# Mutating a minibinder against a DUF600 domain-containing protein

The target is a DUF600 domain-containing protein from Rhodobacterales.

Target sequence: MASINNLIQAIVDNEEEFANEWVSFSAIFGIDTKGRPESSNGYLYTHDDYIAIAPDFFAFEDDVAAYLKDIYGNDKLPIKMLVQFDRLSGRYKTEFEDKDDSRWRVRPADINGYIEELRPKFDQ

Starting binder: MDLLAFIIRLVDAGLSPEEIARRLKEEFPEVKSVEAEKDPETRGVVVVVVTQGGKPPKFRVRYEEN

Co-folded model of the target and the binder:
């Protein structure tokens, strides 16, 4: 539990776009067989716009590894992880994909749909 | 067809950022331009792909230099 807060803080601290006003973000990490992030992409959302991000996981890969260890222990690691956070509510969500490498894929013909699909939705 | 999966394959094949950018434009007709750079501080390649809509998606990919 503390490890997810460390990870979210590390994501925010290591992306300069977070120095501006923002509401929420979605970050997708590809995970290698050793539990290290091998790729990242995502979006930062403001009140009326969005900015593409590619979180610098080299700065926080140990936080990723610690979080995955807490969740998976000795089990087979996921191939992708989605991290979402909403600054206004303080809520977060993580989702893991174990097998399907097409989950959360970016198709060039549907960028606008992808951006909206990823927008964190925590309202009731 | 997945932008990130294609980029990862090119990085794994050892292609330079210039070649990655060229191959992305050749493979995906929706792509107008590509900026790809090795990060001088890390073992990462950062790729920005300009398409017709939305903010250009941005990707970071780890590579291993032998």
């Amino acid at each position: 539990m503390a490890s997810i807060n460390n990870l979210i803080q590390a994501i925010v601290d290591n992306e300069e776009e977070f120095a501006n006003e923002w509401v929420s973000f979605s970050a997708i990490f590809g995970i290698d067989t050793k539990g290290r992030p091998e790729s990242s992409n995502g979006y930062l959302y403001t009140h009326d716009d969005y900015i593409a991000i590619a979180p610098d996981f080299f700065a926080f890969e140990d936080d990723v590894a610690a979080y995955l260890k807490d969740i998976y222990g000795n089990d087979k690691l996921p191939i992708k992880m989605l991290v979402q956070f909403d600054r206004l509510s303080g809520r977060y969500k993580t989702e893991f994909e174990d097998k399907d490498d097409s989950r959360w894929r970016v198709r060039p013909a549907d960028i606008n749909g992808y951006i909206e699909e990823l927008r964190p939705k925590f309202d009731q | 067809m997945d932008l990130l999966a294609f980029i990862i394959r090119l990085v794994d094949a050892g292609l330079s950022p210039e070649e990655i950018a060229r191959r992305l434009k050749e493979e995906f007709p929706e792509v107008k331009s590509v900026e790809a750079e090795k990060d001088p501080e890390t073992r990462g390649v950062v790729v920005v792909v300009v398409t017709q809509g939305g903010k250009p998606p941005k990707f970071r990919v780890r590579y291993e230099e032998n």

Every structure and binding change below is a computational prediction, not an observation.

## F28L+K55R+K58Y+V61I

Mutant F28L+K55R+K58Y+V61I shows greatly diminished predicted binding, so the starting design remains the incumbent. The new side chains largely inherit the old roles: Leu28 rests on target Pro108, Arg55 pairs with target Asp49, Tyr58 covers target Ala52 through Ala54, and Ile61 stays peripheral. However, hydrogen bonds disappear between binder Gly54 and target Asn112, and between binder Arg60 and target Pro55. Those losses may contribute, but no single mutation can be blamed.

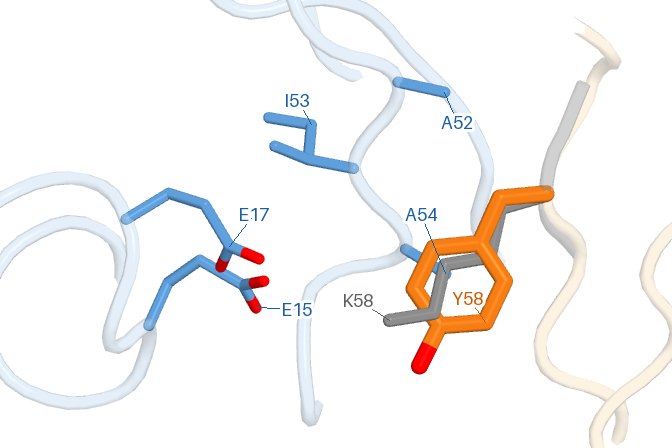
K58Y, with the old side chain gray, the new one orange, and target residues including Ala52, Ile53 and Ala54 blue. Each close-up shows one of several predicted models, with close polar atoms joined by dashes; the text follows the consensus of the predictions, so the two can differ.

## K58A

Under K58A, predicted affinity moves downward, and Lys58 stays. On the binder's third strand, this lysine lies across target Ala52, Ile53 and Ala54, which alanine only grazes. In this background, shortening the side chain seems to sacrifice packing without compensation.

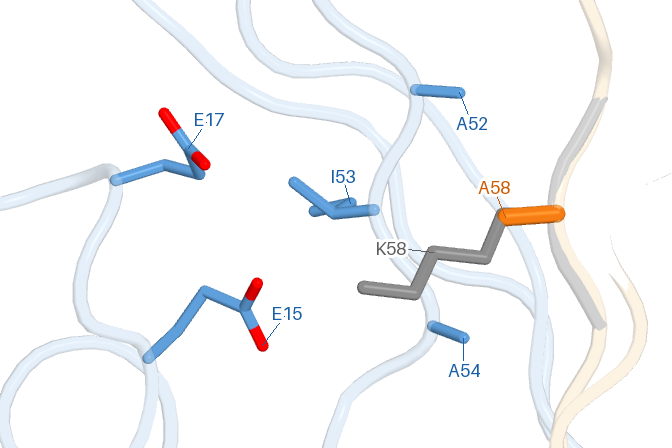
K58A beside target Ala52, Ile53 and Ala54.

## D2R+K55E+P57V+R62L

The modelled interface after D2R+K55E+P57V+R62L is plausibly far less stable, and the mutant is dropped. It has no reliable placement, so only the old contacts offer clues. D2R would put a positive charge beside target Arg105, K55E a negative one beside target Asp49, and R62L would remove a salt bridge to target Glu61. P57V replaces a residue resting on target Ile111. Their effects cannot be separated.

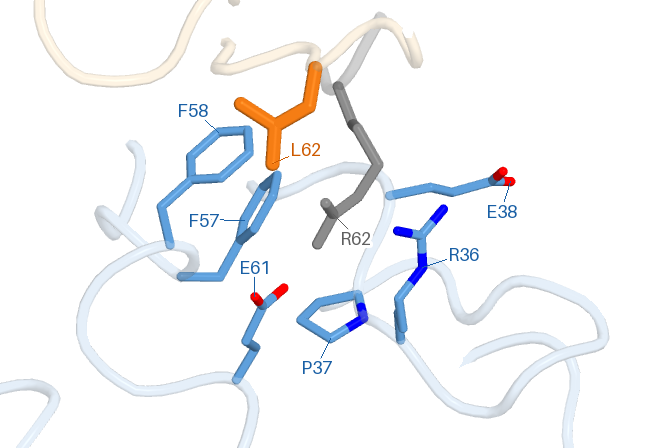
R62L overlaid on the earlier design's pose, near target Arg36, Phe57, Phe58 and Glu61.

## K55D+P56V+P57V+E65D

The computed verdict on K55D+P56V+P57V+E65D is beneficial, making it the incumbent. Binder position 55 trades its salt bridge with target Asp49 for a hydrogen bond to target Tyr50 and packing against the target's helical Ile111, Asn112 and Ile115. Binder Val56 gains a backbone hydrogen bond to target Tyr43, while binder Val57 makes only glancing contact and Asp65 nothing lasting. Replacing prolines frees backbone NH groups and may regularize the strand, though this mutant alone cannot apportion credit.

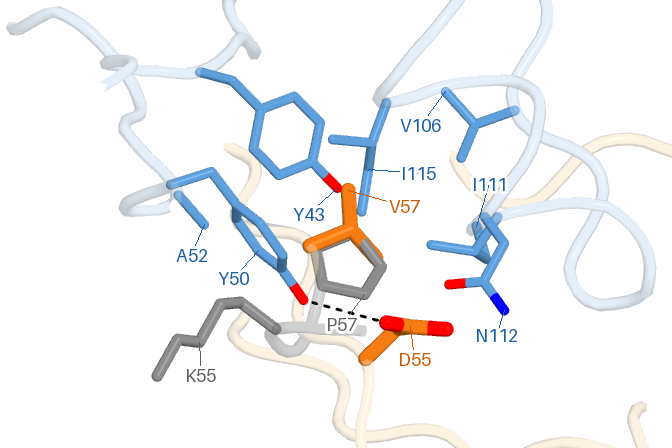
K55D and P57V among target Tyr43, Tyr50, Ile111, Asn112 and Ile115.

## V61T

Against the incumbent, V61T keeps predicted affinity about at baseline and is not adopted. Binder Val61 skims target Glu38, Ser39 and Phe57, whereas threonine hydrogen-bonds to that glutamate's backbone. The bond may only repay the cost of taking a hydroxyl out of water.

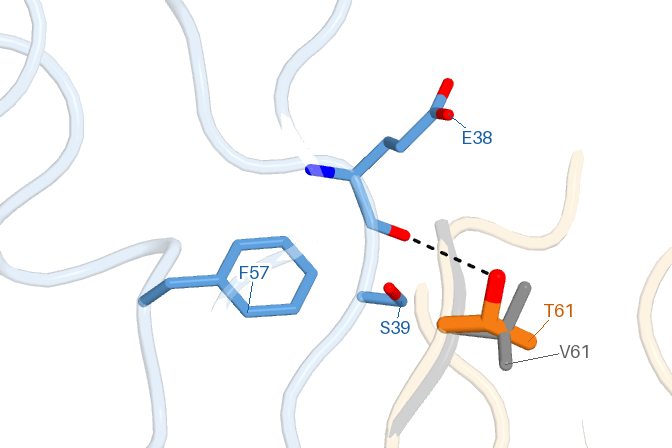
V61T next to target Glu38, Ser39 and Phe57.

## K58A in the K55D+P56V+P57V+E65D background

K58A is evaluated again, and this time the prediction is favorable, so it joins the incumbent. Alanine keeps only the packing on target Ala52, but binder Val56 gains a backbone hydrogen bond to target Tyr50, and binder Val57 settles against target Tyr43. With the prolines gone, a small side chain perhaps lets the strand seat more closely. The same mutation can have opposite effects in different backgrounds.

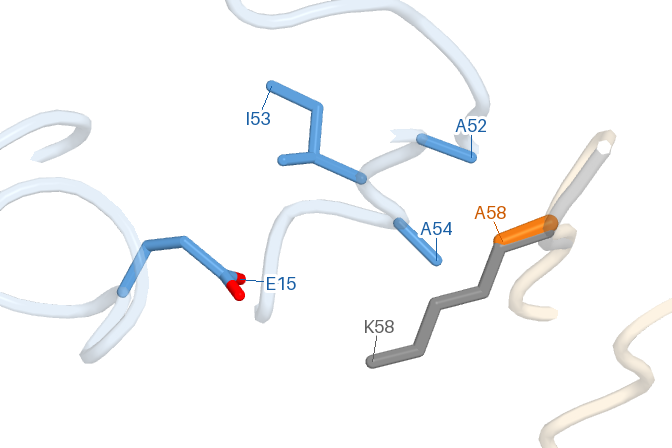
K58A with target Glu15, Ala52, Ile53 and Ala54.

## R60F

Mutant R60F has diminished predicted binding, and Arg60 stays. Phenylalanine preserves the backbone pairing with target Ser40 and the packing on target Asp56, Phe57 and Phe58. It cannot reproduce arginine's salt bridge to that aspartate or its hydrogen bonds to the backbone of target Ala54 and Pro55, which likely explains the drop.

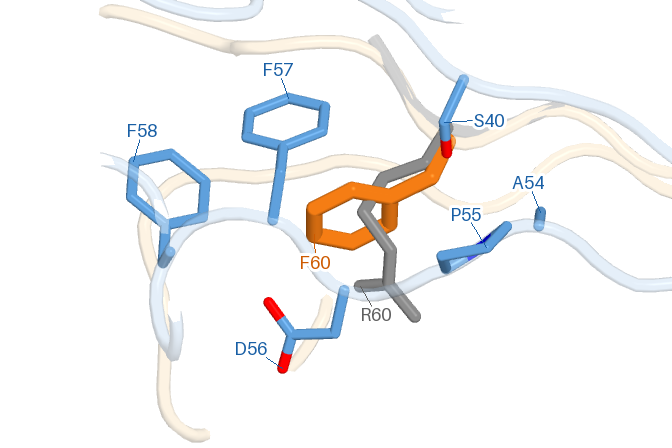
R60F against target Ser40 and Ala54 through Phe58.

## D55K

Under the reversion D55K, expected affinity falls, so Asp55 is retained. Lysine still touches target Tyr50, Ile111, Asn112 and Ile115, but the hydrogen bond to the tyrosine is gone, and the original salt bridge to target Asp49 does not return. This suggests that aspartate contributes in its own right, probably as a hydrogen-bond acceptor.

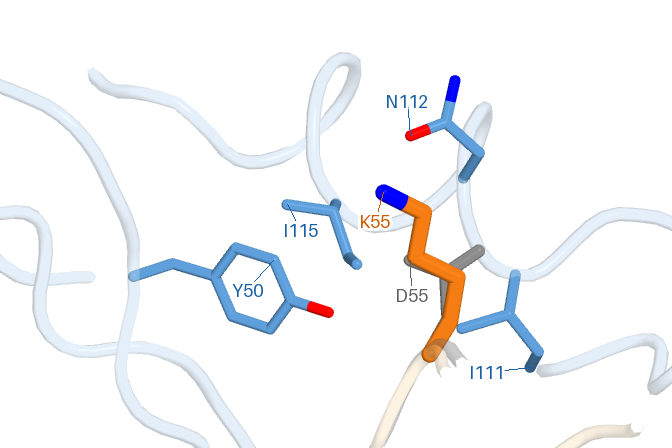
D55K among target Tyr50, Ile111, Asn112 and Ile115.

## D2G

After D2G, the interface is predicted to be much less stable, and the incumbent stands. Binder Asp2, just ahead of the first helix, lies against target Arg105 and hydrogen-bonds to the backbone of target Val106. Glycine holds neither, and the binder shifts: its Leu3 loses packing on target Val106, and its Asp55 loses the bond to target Tyr50. Asp2 thus appears to anchor the whole orientation.

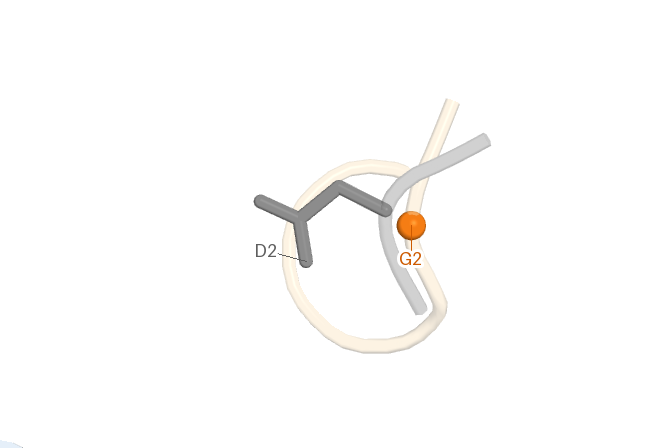
D2G, with the old binder superimposed on the new pose.

## L3I+F28L+R60Y+E64D

For L3I+F28L+R60Y+E64D, the computed verdict is strongly detrimental, and nothing carries forward. Binder Ile3 keeps its backbone bond to target Val106, and binder Leu28 still meets target Pro108. Binder Tyr60 hydrogen-bonds to target Asp56 but forfeits arginine's salt bridge and its bonds to target Ala54 and Pro55. E64D removes a faint contact with target Arg36, and binder Ala58 loses its packing on target Ala52. The losses at position 60 echo R60F, although the other mutations may share the blame.

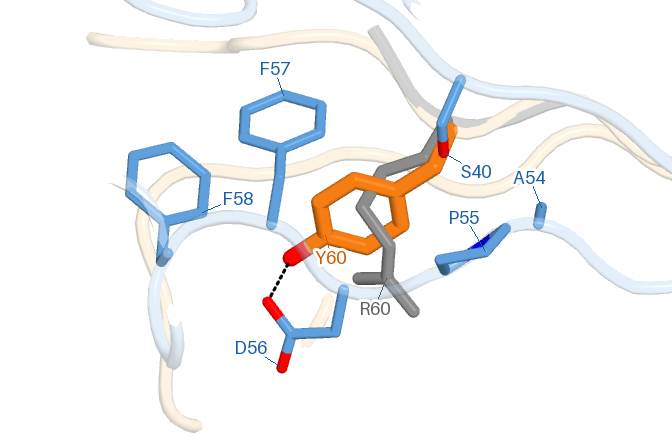
R60Y near target Ala54, Pro55, Asp56, Phe57 and Phe58.

## R43D

Relative to the incumbent, R43D leaves modelled affinity roughly level and is not kept. Either side chain in this binder loop leans on target Phe58, so charge seems to matter little here.

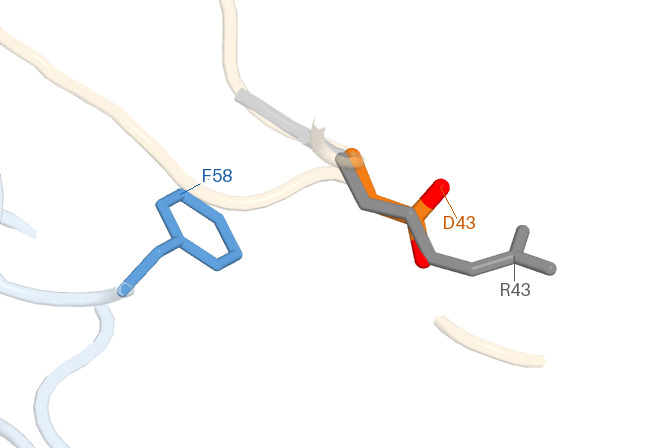
R43D beside target Phe58.

## V57A

The call on V57A is unfavorable for predicted binding, so Val57 remains. Valine fits against target Tyr43 and Val106, whereas alanine hardly reaches the surface. Farther away, binder Asp2 loses its hydrogen bond and Leu3 its packing with target Val106, and binder Thr51 comes off target Ile111. Valine's branched bulk may support this entire patch.

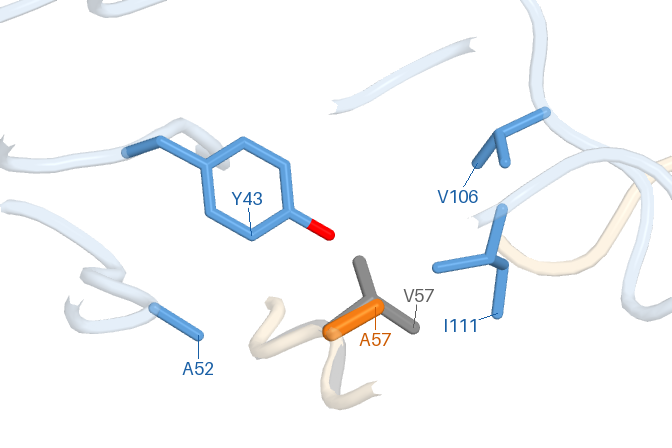
V57A among target Tyr43, Ala52, Val106 and Ile111.

## T42G

Mutant T42G shows enhanced predicted binding and becomes the incumbent. Binder Thr42 rests on target Phe58, while glycine has no persistent partner, so the contacts do not explain the gain. Glycine might relieve strain in this loop, but that is conjecture.

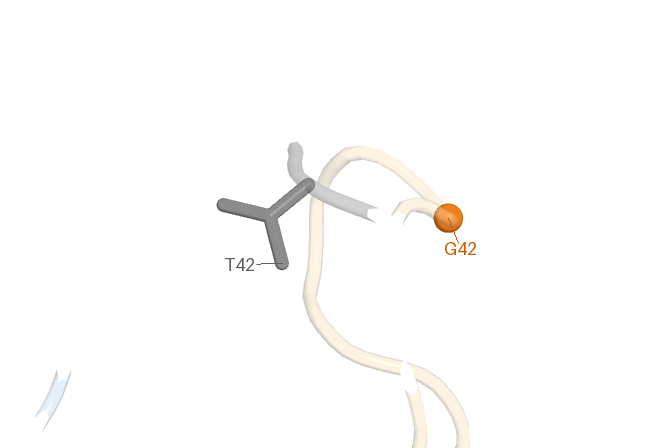
T42G, with the old binder overlaid on the new pose.

## R62M

Under R62M, computed affinity declines, and Arg62 stays. Methionine maintains the backbone pairing with target Glu38 and the packing on target Phe57 and Phe58. It gives up the salt bridge to target Glu61, the hydrogen bond to target Pro37's backbone and the contact with target Arg36. These apparently outweigh any repulsion between the neighboring arginines.

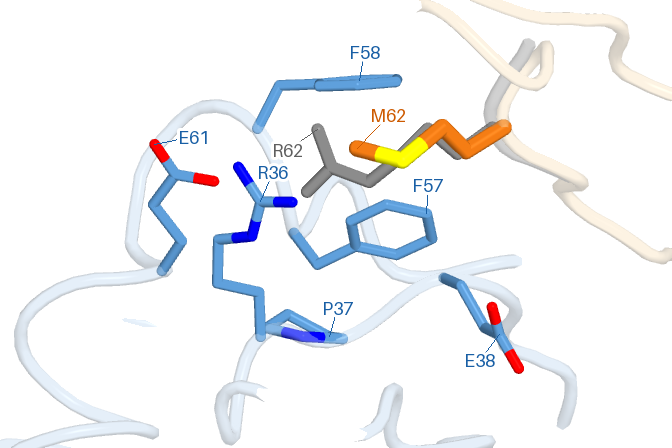
R62M with target Arg36, Pro37, Glu38, Phe57, Phe58 and Glu61.

## N66M

The modelled interface after N66M is plausibly as stable as before, and the incumbent is unchanged. The binder's terminal residue merely brushes target Arg36 in either form, so added hydrophobicity probably has little to work with.

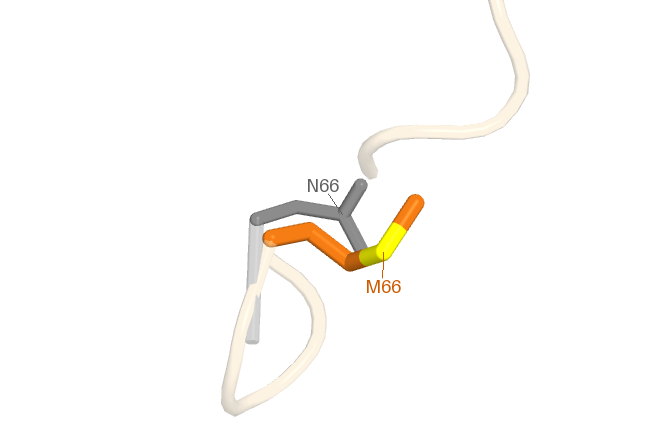
N66M in close-up.

## D2E+L4D+F28M+F59W

The predicted verdict on D2E+L4D+F28M+F59W is detrimental, and the set is discarded. Binder Glu2 still reaches target Arg105 but lacks the hydrogen bond to target Val106, on which binder Leu3 also stops packing. Binder position 4 switches from target Ser39 to Arg105, while binder Met28 and Trp59 keep their predecessors' partners. A loosened N-terminal anchor would agree with D2G, but D2E is not isolated here.

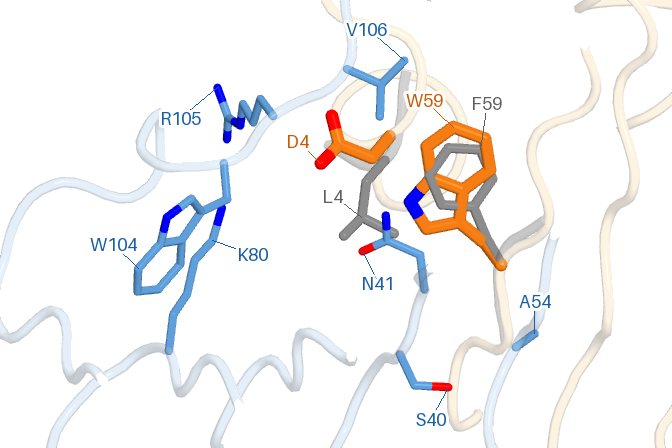
F59W and L4D near target Asn41, Trp104, Arg105 and Val106.

## I8L

With the incumbent as the baseline, I8L leaves predicted affinity about unchanged, and Ile8 stays. This residue in the binder's first helix only grazes target Ser39. Leucine loses that touch, and binder Leu3 loses its packing on target Val106, at no evident cost.

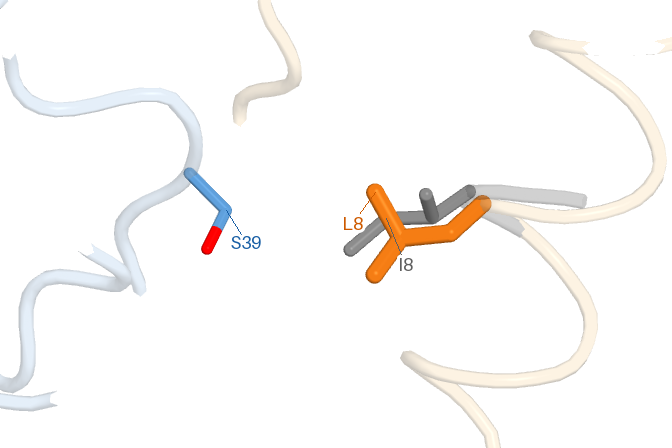
I8L beside target Ser39.

## The resulting design

The best design carries T42G+K55D+P56V+P57V+K58A+E65D and is predicted to bind far better than the start, with a confidently modelled interface.

Final binder: MDLLAFIIRLVDAGLSPEEIARRLKEEFPEVKSVEAEKDPEGRGVVVVVVTQGGDVVAFRVRYEDN

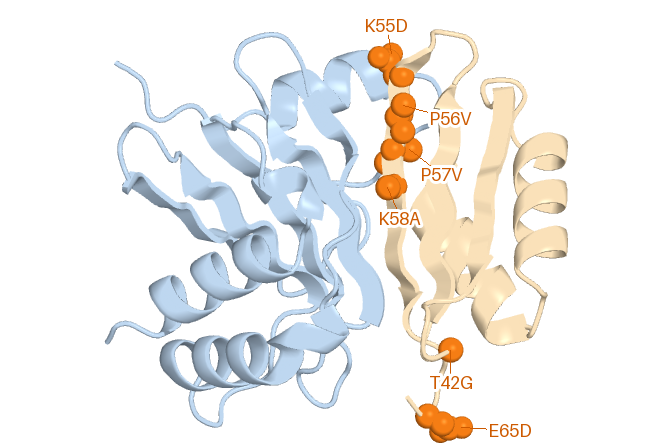
The final complex, with the target pale blue, the binder pale orange and the mutated side chains as orange spheres.

## What this target wants from a binder

The predictions favor a binder strand, spanning positions 55 to 62, whose backbone hydrogen-bonds to target Glu38, Ser40, Tyr43 and Tyr50. They prefer aspartate at 55, facing target Tyr50, and valine over alanine at 57, against target Tyr43 and Val106. Alanine at 58 is favored only in the background where valines replace the prolines at 56 and 57. Binder Phe59 covers target Asn41 and Val106, though it is never varied alone. Arginines at binder positions 60 and 62 combine packing on target Phe57 and Phe58 with salt bridges to target Asp56 and Glu61, respectively.

A second anchor sits on the target's Arg105 to Pro108 loop, held by binder Asp2 and Leu3. Glycine is favored at binder position 42, while the single substitutions at 8, 43, 61 and 66 make little predicted difference. The predictions argue against stripping the side chain from binder Asp2, shrinking Val57, restoring Lys55, or exchanging Arg60 or Arg62 for a hydrophobic residue that keeps much of the packing but loses the side-chain polar bonds.